The binder in this study covers a patch of RsfS, a ribosomal silencing factor from a Clostridiales bacterium, where the face of a sheet meets neighboring loops and a helical stretch. The surface mixes aromatic and aliphatic side chains with charged ones. The binder is a nanobody of 122 residues.

Target sequence, possibly one domain of the full protein: MEKQLLIQKITSILLDKKCKNVLSIDVSEKTDVTEAYVVCSARNPSAAKAAYEELCAKLEPEDVYTAGVDGLREGKWIVMDYGKVIVHIFHTSMRDLYQFEKLWSDEDGKNVTRYEDEE

Starting nanobody: QVQLQESGGGLVQAGGSLRLSCAKSGRIRILYEVGWFRQAPGKEREFVAAIILFFGTTNYADSVKGRFTILRDKGMNTAYLQMNSLEPEDTAVYYCAAKTVSELDSDEYSFWGQGTQVTVSS

A model of the two together, with the target as the first chain:
């Protein structure tokens, strides 16, 4: 699946699961680890795990599988490695602590796309 | 599945400098924290330095403060150990170790390198 389409599907799924502060960061010129991060906040560990399960349920029928998952048991910070895109699902308290976009954003912020929360 | 391998060790004269690198291979995992440890012959392994990669927060053993610097390698999601003003007492096998987000609340590192020898001659 092309990177931009994968990002759109992931962010849409996360928004549908009521994850907050959803954004994507193009890191293709900043690290060799991946091309993009998608980041969101979940209100509690159960919500974070539900977002993980929904990503699997919606993407696996399209032959999109993670290469690896970390942090699932505790649900405080779940990392899903889709190769070109790595998804970070934070419990809200952990999101505030790490401020992931500040670490990776350009000076002018053009490599960050913010998605409107659904309410 | 994550394998760690140290490099940059060797023989150096007192007052010299070395930079140790921690390479990772195998299945790609996102590291949260990297630590450096050392063990001299006949002694227990001791903590040297650690960095929380996402914050850049560092911690050093008192014996190396001001002489050693742990540095992020964002491109590789690992860390370097810059060792300056080396003393014969710094002679040891140096190990890198790592945690992933699965071990945020643990005091233990899940992944360890095989070690690299650093020898400081007087």
């Amino acid at each position: 699946m092309e990177k931009q389409l994968l990002i759109q599907k992931i962010t849409s799924i996360l928004l549908d699961k009521k994850c907050k502060n959803v954004l994507s960061i193009d890191v293709s010129e900043k690290t060799d680890v991946t091309e993009a991060y998608v980041v969101c906040s979940a209100r509690n560990p159960s919500a974070a795990k539900a977002a993980y399960e929904e990503l699997c349920a919606k993407l696996e029928p399209e032959d999109v599988y993670t290469a690896g998952v970390d942090g699932l048991r505790e649900g405080k910070w779940i990392v899903m490695d889709y190769g070109k895109v790595i998804v970070h699902i934070f419990h809200t308290s952990m999101r505030d602590l790490y401020q992931f976009e500040k670490l990776w954003s350009d000076e002018d912020g053009k490599n960050v796309t913010r998605y409107e929360d659904e309410e | 599945q994550v394998q760690l391998q140290e490099s940059g060790g060797g023989l150096v004269q007192a007052g010299g400098s070395l930079r140790l690198s921690c390479a990772k291979s195998g299945r790609i995992r996102i590291l949260y924290e990297v630590g450096w440890f050392r063990q001299a012959p006949g002694k227990e392994r001791e903590f040297v330095a650690a960095i929380i990669l996402f914050f850049g927060t560092t911690n050093y053993a008192d014996s190396v403060k001001g002489r050693f610097t742990i540095l992020r390698d964002k491109g590789m999601n690992t860390a370097y150990l810059q060792m300056n003003s080396l003393e014969p007492e710094d002679t040891a096998v140096y190990y890198c170790a790592a945690k992933t987000v699965s071990e945020l609340d643990s005091d233990e590192y899940s992944f360890w390198g095989q070690g690299t020898q650093v020898t400081v001659s007087s």

Residues are numbered sequentially along each chain, without an antibody scheme. Nothing here is measured: the structures are computed, and each mutation's effect is inferred from how the predicted interface is rated. Every variant is made from, and compared with, the best design so far, called the parent. Mutations are always in the binder.

What does I30V/V101T do to the starting design? In CDR1, I30 rests against the target's V79, while V101 in CDR3 lies against the target's D70, W77 and V79.

The pair is predicted to boost binding greatly, and this variant becomes the parent. V30 touches the target's I86 as well as V79. T101 stays against W77 and V79 and hydrogen bonds to the backbone of D70, G71 and W77. Threonine has nearly the shape of valine but carries a hydroxyl, which probably suits a spot where exposed backbone borders nonpolar side chains. Elsewhere, the binder's F54 gains the target's W104, while the binder's Y32 loses Y98. Neither mutation is tested alone, so the credit cannot be divided.

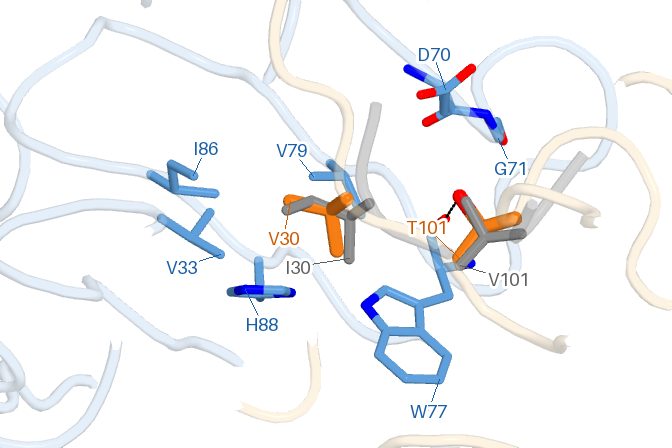
I30V/V101T near the target's D70, G71, W77, V79 and I86, with old side chains in gray, new ones in orange and target residues in blue. These views use one predicted model apiece and draw its polar contacts as dashes; the description keeps to bonds found in a majority of the models.

How does T101H fare? It puts an imidazole ring in place of the threonine that touches the target's W77 and V79 and bonds to the nearby backbone.

The variant ranks far worse, and the parent stays. No reliable binding pose emerges, so there are no new contacts to read. Histidine can form hydrogen bonds, but its ring is probably too bulky for this space.

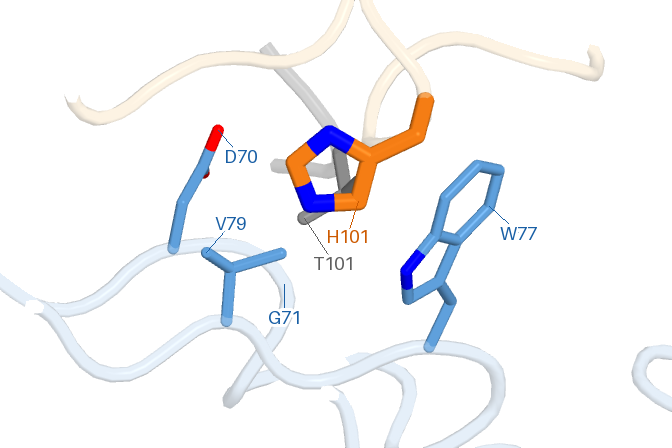
T101H with the target's D70, G71, W77 and V79.

What about I28Q/F54Y? In CDR1, I28 only grazes the target's V33 and D81, whereas F54 in CDR2 sits among the target's aromatic W77, F100 and W104.

The pair is predicted to be harmless but no real gain, and it is not carried forward. Q28 remains at the margin. Y54 keeps the aromatic contacts and adds the target's L103, while the binder's T101 loses its bond to the D70 backbone. Tyrosine preserves the ring, which may be what this patch chiefly needs.

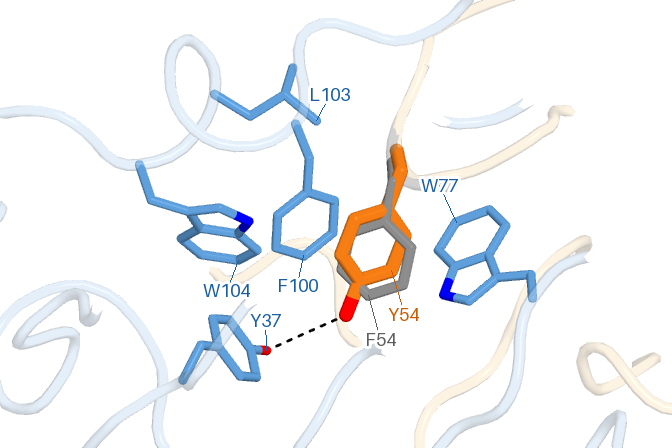
F54Y with the target's W77, F100, L103 and W104.

What follows from T100G/T101I? In CDR3, T100 lies against the target's D70 and hydrogen bonds to it, and T101 links to the backbone around G71 and W77.

Predicted affinity decreases sharply, so both threonines stay. The variant cannot be placed on the target with confidence. Both hydroxyls are gone and glycine may loosen the loop, but this result alone cannot say which mutation matters.

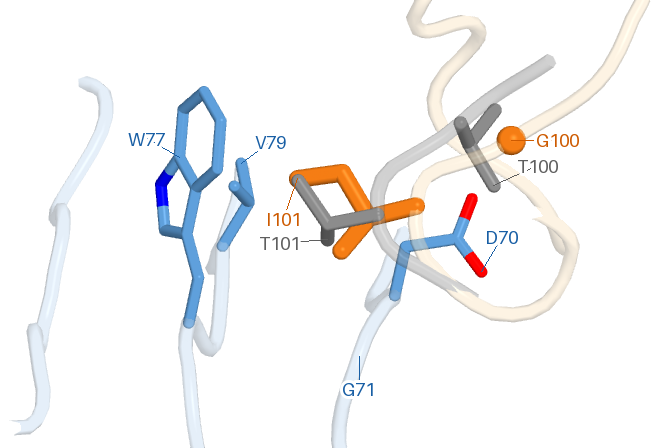
T100G/T101I with the target's D70, G71, W77 and V79.

And T101I on its own? Here T100 remains, and only the threonine against the target's W77 and V79 changes.

This too is computed to be highly unfavorable and is dropped. Again there is no dependable pose, so T101I suffices for the loss, and the cost of T100G remains unknown. Isoleucine branches as threonine does, but it is larger and lacks the hydroxyl, and either difference could count.

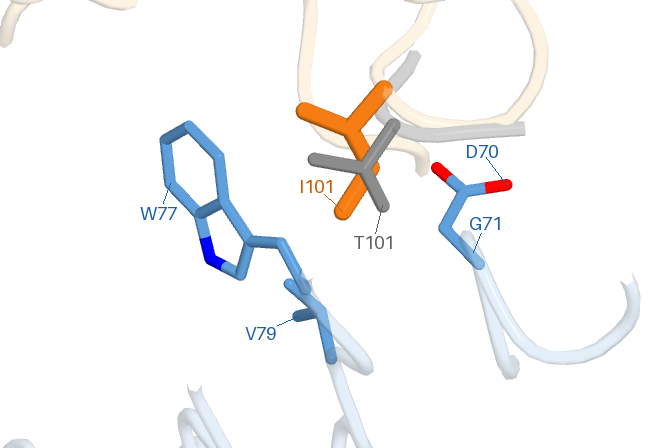
T101I with the target's D70, G71, W77 and V79.

What is the effect of Y32D? In the parent, this CDR1 tyrosine leans on the target's W77.

The mutation is predicted to be very harmful, and Y32 is retained. The complex has no convincing arrangement. A short, charged aspartate probably cannot replace a broad ring against tryptophan, and burying its charge would be costly.

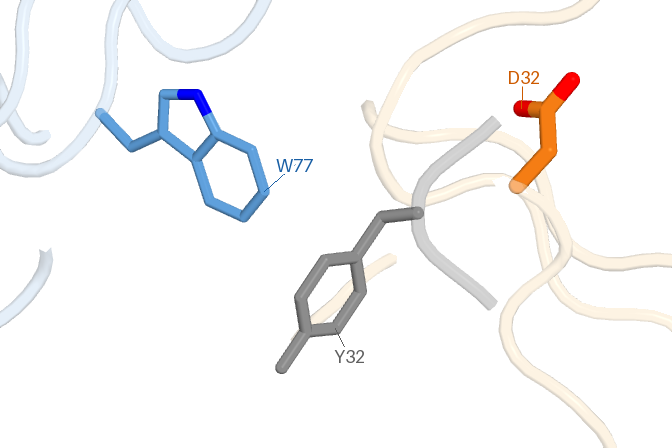
Y32D with the target's W77.

How does V30E/T101M compare with the parent? V30 contacts the target's V79 and I86, and T101 meets V79 and W77 while bonding to the backbone.

It ranks far worse and is set aside, with no trustworthy pose to inspect. Glutamate brings a charge to a nonpolar spot, and methionine puts a long chain without a hydroxyl where a compact one sat. Either could be responsible.

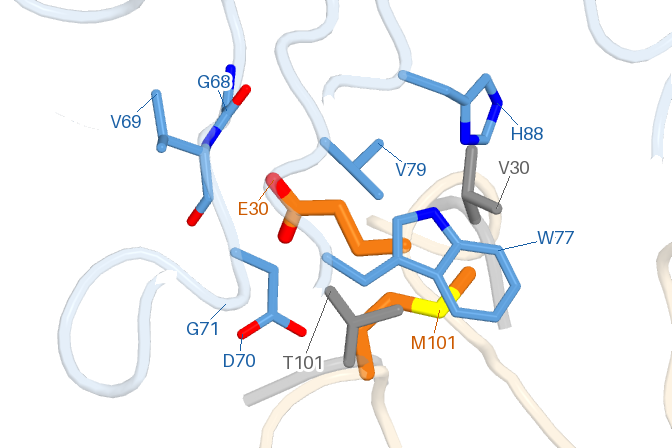
V30E/T101M with the target's D70, G71, W77, V79 and H88.

What happens with S102P? This CDR3 serine hydrogen bonds to the target's D70 and to the backbone of G71.

Proline is predicted to diminish binding severely, so the serine stays. The binding mode becomes uncertain. Proline has neither a hydroxyl nor a backbone NH to donate, and it restricts the loop's shape, so it plausibly disrupts the polar pairing with the target's loop.

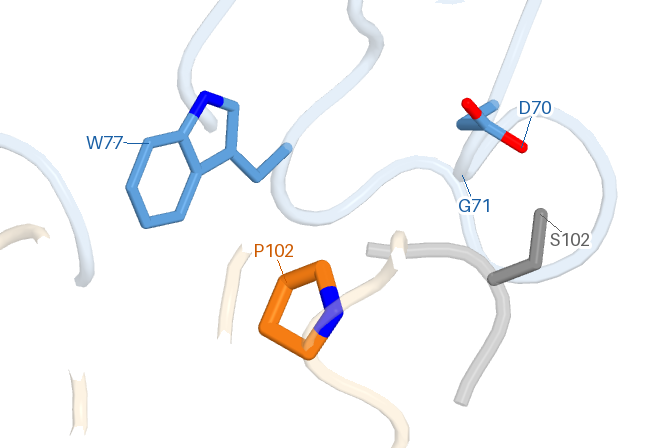
S102P, with the variant laid onto the earlier design's pose, beside the target's D70, G71 and W77.

Where does F55A lead? The CDR2 ring of F55 presses on the target's W77 and Y98.

The mutation is predicted to be helpful, and the variant becomes the parent. A55 touches only Y98, and the binder's Y32 regains a hydrogen bond to that tyrosine which it had in the starting design. Meanwhile T101 gives up its bonds to the backbone of the target's D70 and G71, keeping the one to W77. The contacts do not fully explain the gain, though removing a large ring may let its neighbors settle better around Y98.

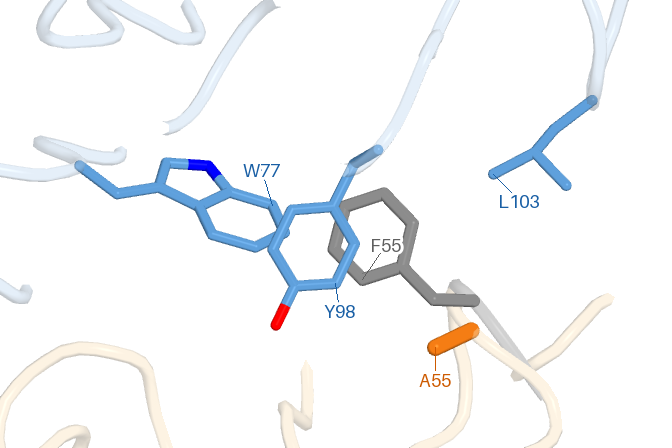
F55A with the target's W77, Y98 and L103.

What comes of R29H/F54L? In CDR1, R29 forms a salt bridge with the target's D70, and F54 nestles against the target's W77, F100, L103 and W104.

The combination is computed to be strongly unfavorable and is not kept. H29 touches and hydrogen bonds to D70, but the salt bridge is gone. L54 contacts W77, Y98 and L103, no longer reaching F100 or W104. The binder's R27 and I28 pick up contacts, while V30 loses the target's I86 and T101 loses V79. Weaker charge pairing or poorer filling of the aromatic patch could each explain the drop.

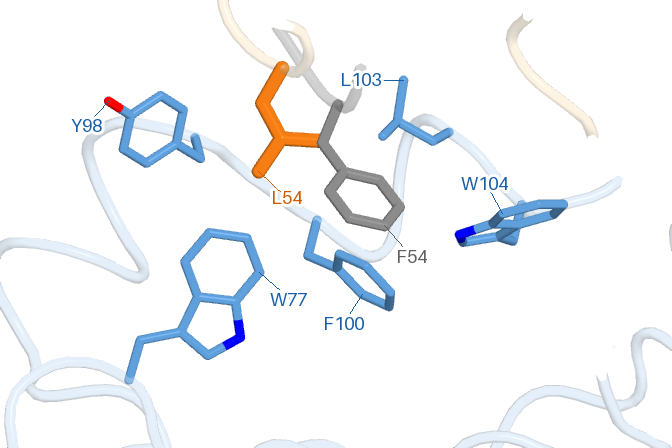
F54L with the target's W77, Y98, F100, L103 and W104.

How is L104D received? This CDR3 leucine lies against the target's W77 and M94.

Predicted affinity decreases steeply, and the parent is unchanged. No pose can be assigned with assurance. Aspartate is close to leucine in shape, so the likely trouble is its charge, set against nonpolar side chains and not far from the target's acidic E74.

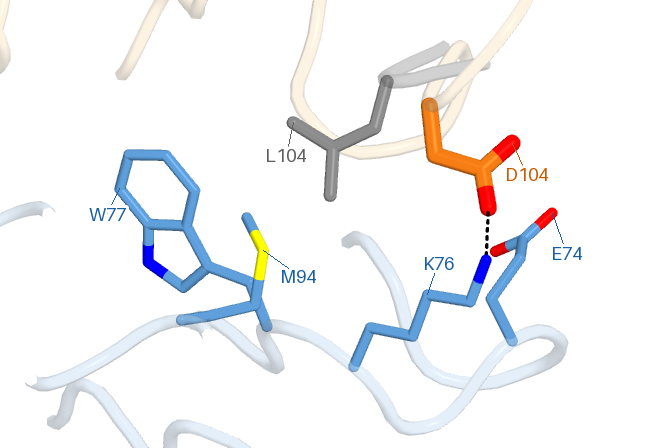
L104D with the target's E74, K76, W77 and M94.

What does T101F bring? In this parent, T101 touches the target's W77 and V79 and hydrogen bonds to the W77 backbone.

The variant ranks far worse and is discarded. F101 does find a place against D70, W77 and V79, with its own backbone bonding to D70. However, the bond to W77 disappears, the binder's T100 loses its hold on D70, and V30 loses V79. The ring seems to fit only at its neighbors' expense.

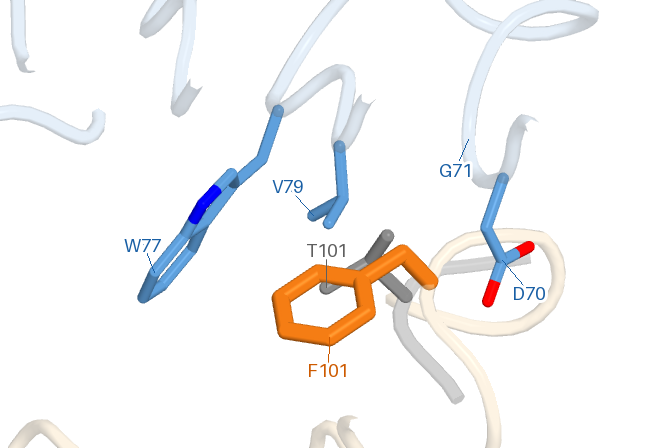
T101F with the target's D70, G71, W77 and V79.

What about L104V/D105Y? L104 spans the target's W77 and M94, while the adjacent D105 forms a salt bridge with the target's K76 and sits near the like charge of E74.

The pair is predicted to be very harmful, and neither mutation is adopted. V104 keeps M94 but falls short of W77, Y105 rests on K76 without a salt bridge, and the binder's T100 fits less closely against D70. Any relief of the repulsion from E74 apparently fails to offset these losses, whose shares cannot be separated.

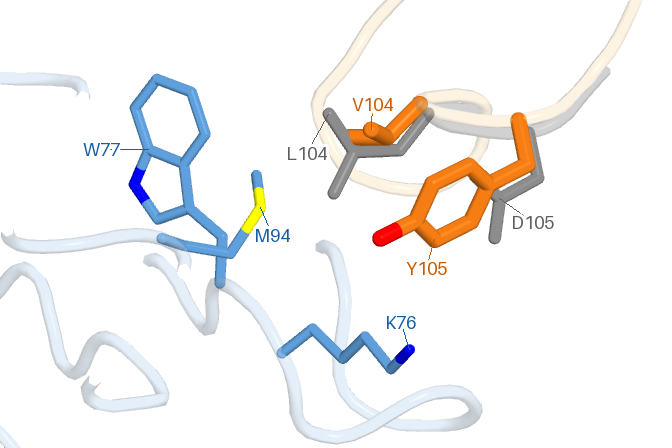
L104V/D105Y with the target's K76, W77 and M94.

What does I28P do? In the current parent, this CDR1 isoleucine contacts the target's V33.

Proline is predicted to boost binding, and the variant becomes the parent. P28 itself only brushes the target's D70, but the binder's R27 now lies against D81 and R29 against G83. The benefit is probably indirect, with proline holding CDR1 in a shape that presents the flanking arginines well.

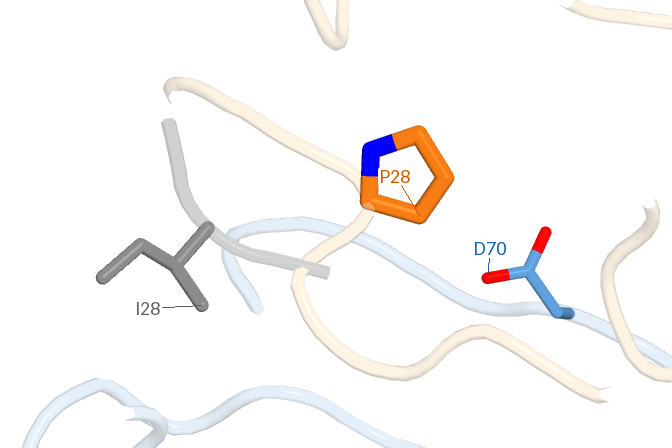
I28P, with the old binder laid onto the new pose, beside the target's D70.

How does T101N fare? The threonine it replaces still bonds to the target's W77 backbone and touches W77 and V79.

Asparagine ranks worse, and T101 stays. N101 bonds to the backbone of D70 and W77 and touches both residues, but loses V79. The binder's Y32 and I52 also lose contacts with the target's Y98, and T100 loses its bond to D70. Polarity alone seems insufficient: threonine probably suits this site by combining small size, a hydroxyl and a methyl group.

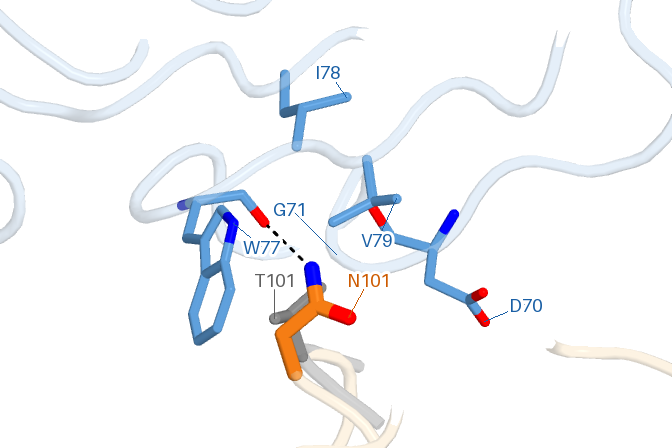
T101N with the target's D70, G71, W77 and V79.

The best design overall carries I28P/I30V/F55A/V101T. It ranks far better than the start, and its interface is predicted with confidence.

Its sequence: QVQLQESGGGLVQAGGSLRLSCAKSGRPRVLYEVGWFRQAPGKEREFVAAIILFAGTTNYADSVKGRFTILRDKGMNTAYLQMNSLEPEDTAVYYCAAKTTSELDSDEYSFWGQGTQVTVSS

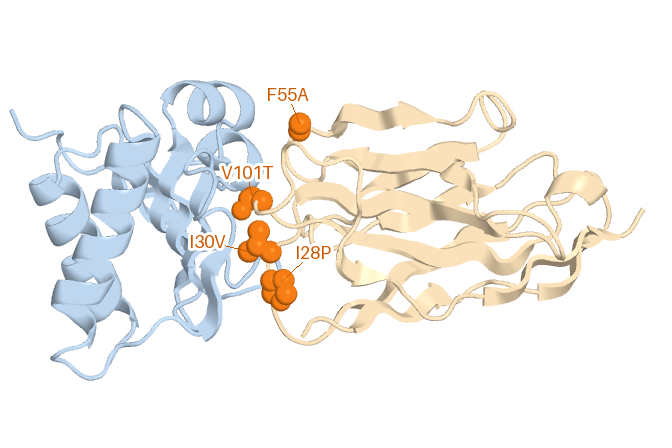
The whole final complex, with the target in pale blue, the binder in pale orange and side chains that differ from the start as orange spheres.

What, then, does this target want from a binder? The predictions favor nonpolar cover around its W77, supplied by the binder's Y32, F54, T101 and L104. Binder position 54 appears to suit an aromatic ring reaching the target's F100, L103 and W104, while position 55 does better with alanine than phenylalanine. The compact V30 lies against the target's V79, I86 and H88.

Along the target's D70, G71 and W77, the predictions favor small hydroxyl-bearing residues, as in the binder's T100, T101 and S102, with threonine preferred over every alternative tried at 101. Proline is favored at binder position 28. In the best model, the binder's R27 and R29 pair with the target's D81, and D105 with K76, though none of these salt bridges is tested alone. The changes to avoid, by these predictions, are larger side chains at binder position 101, proline at 102, and aspartate at 32 or 104, where the binder meets W77.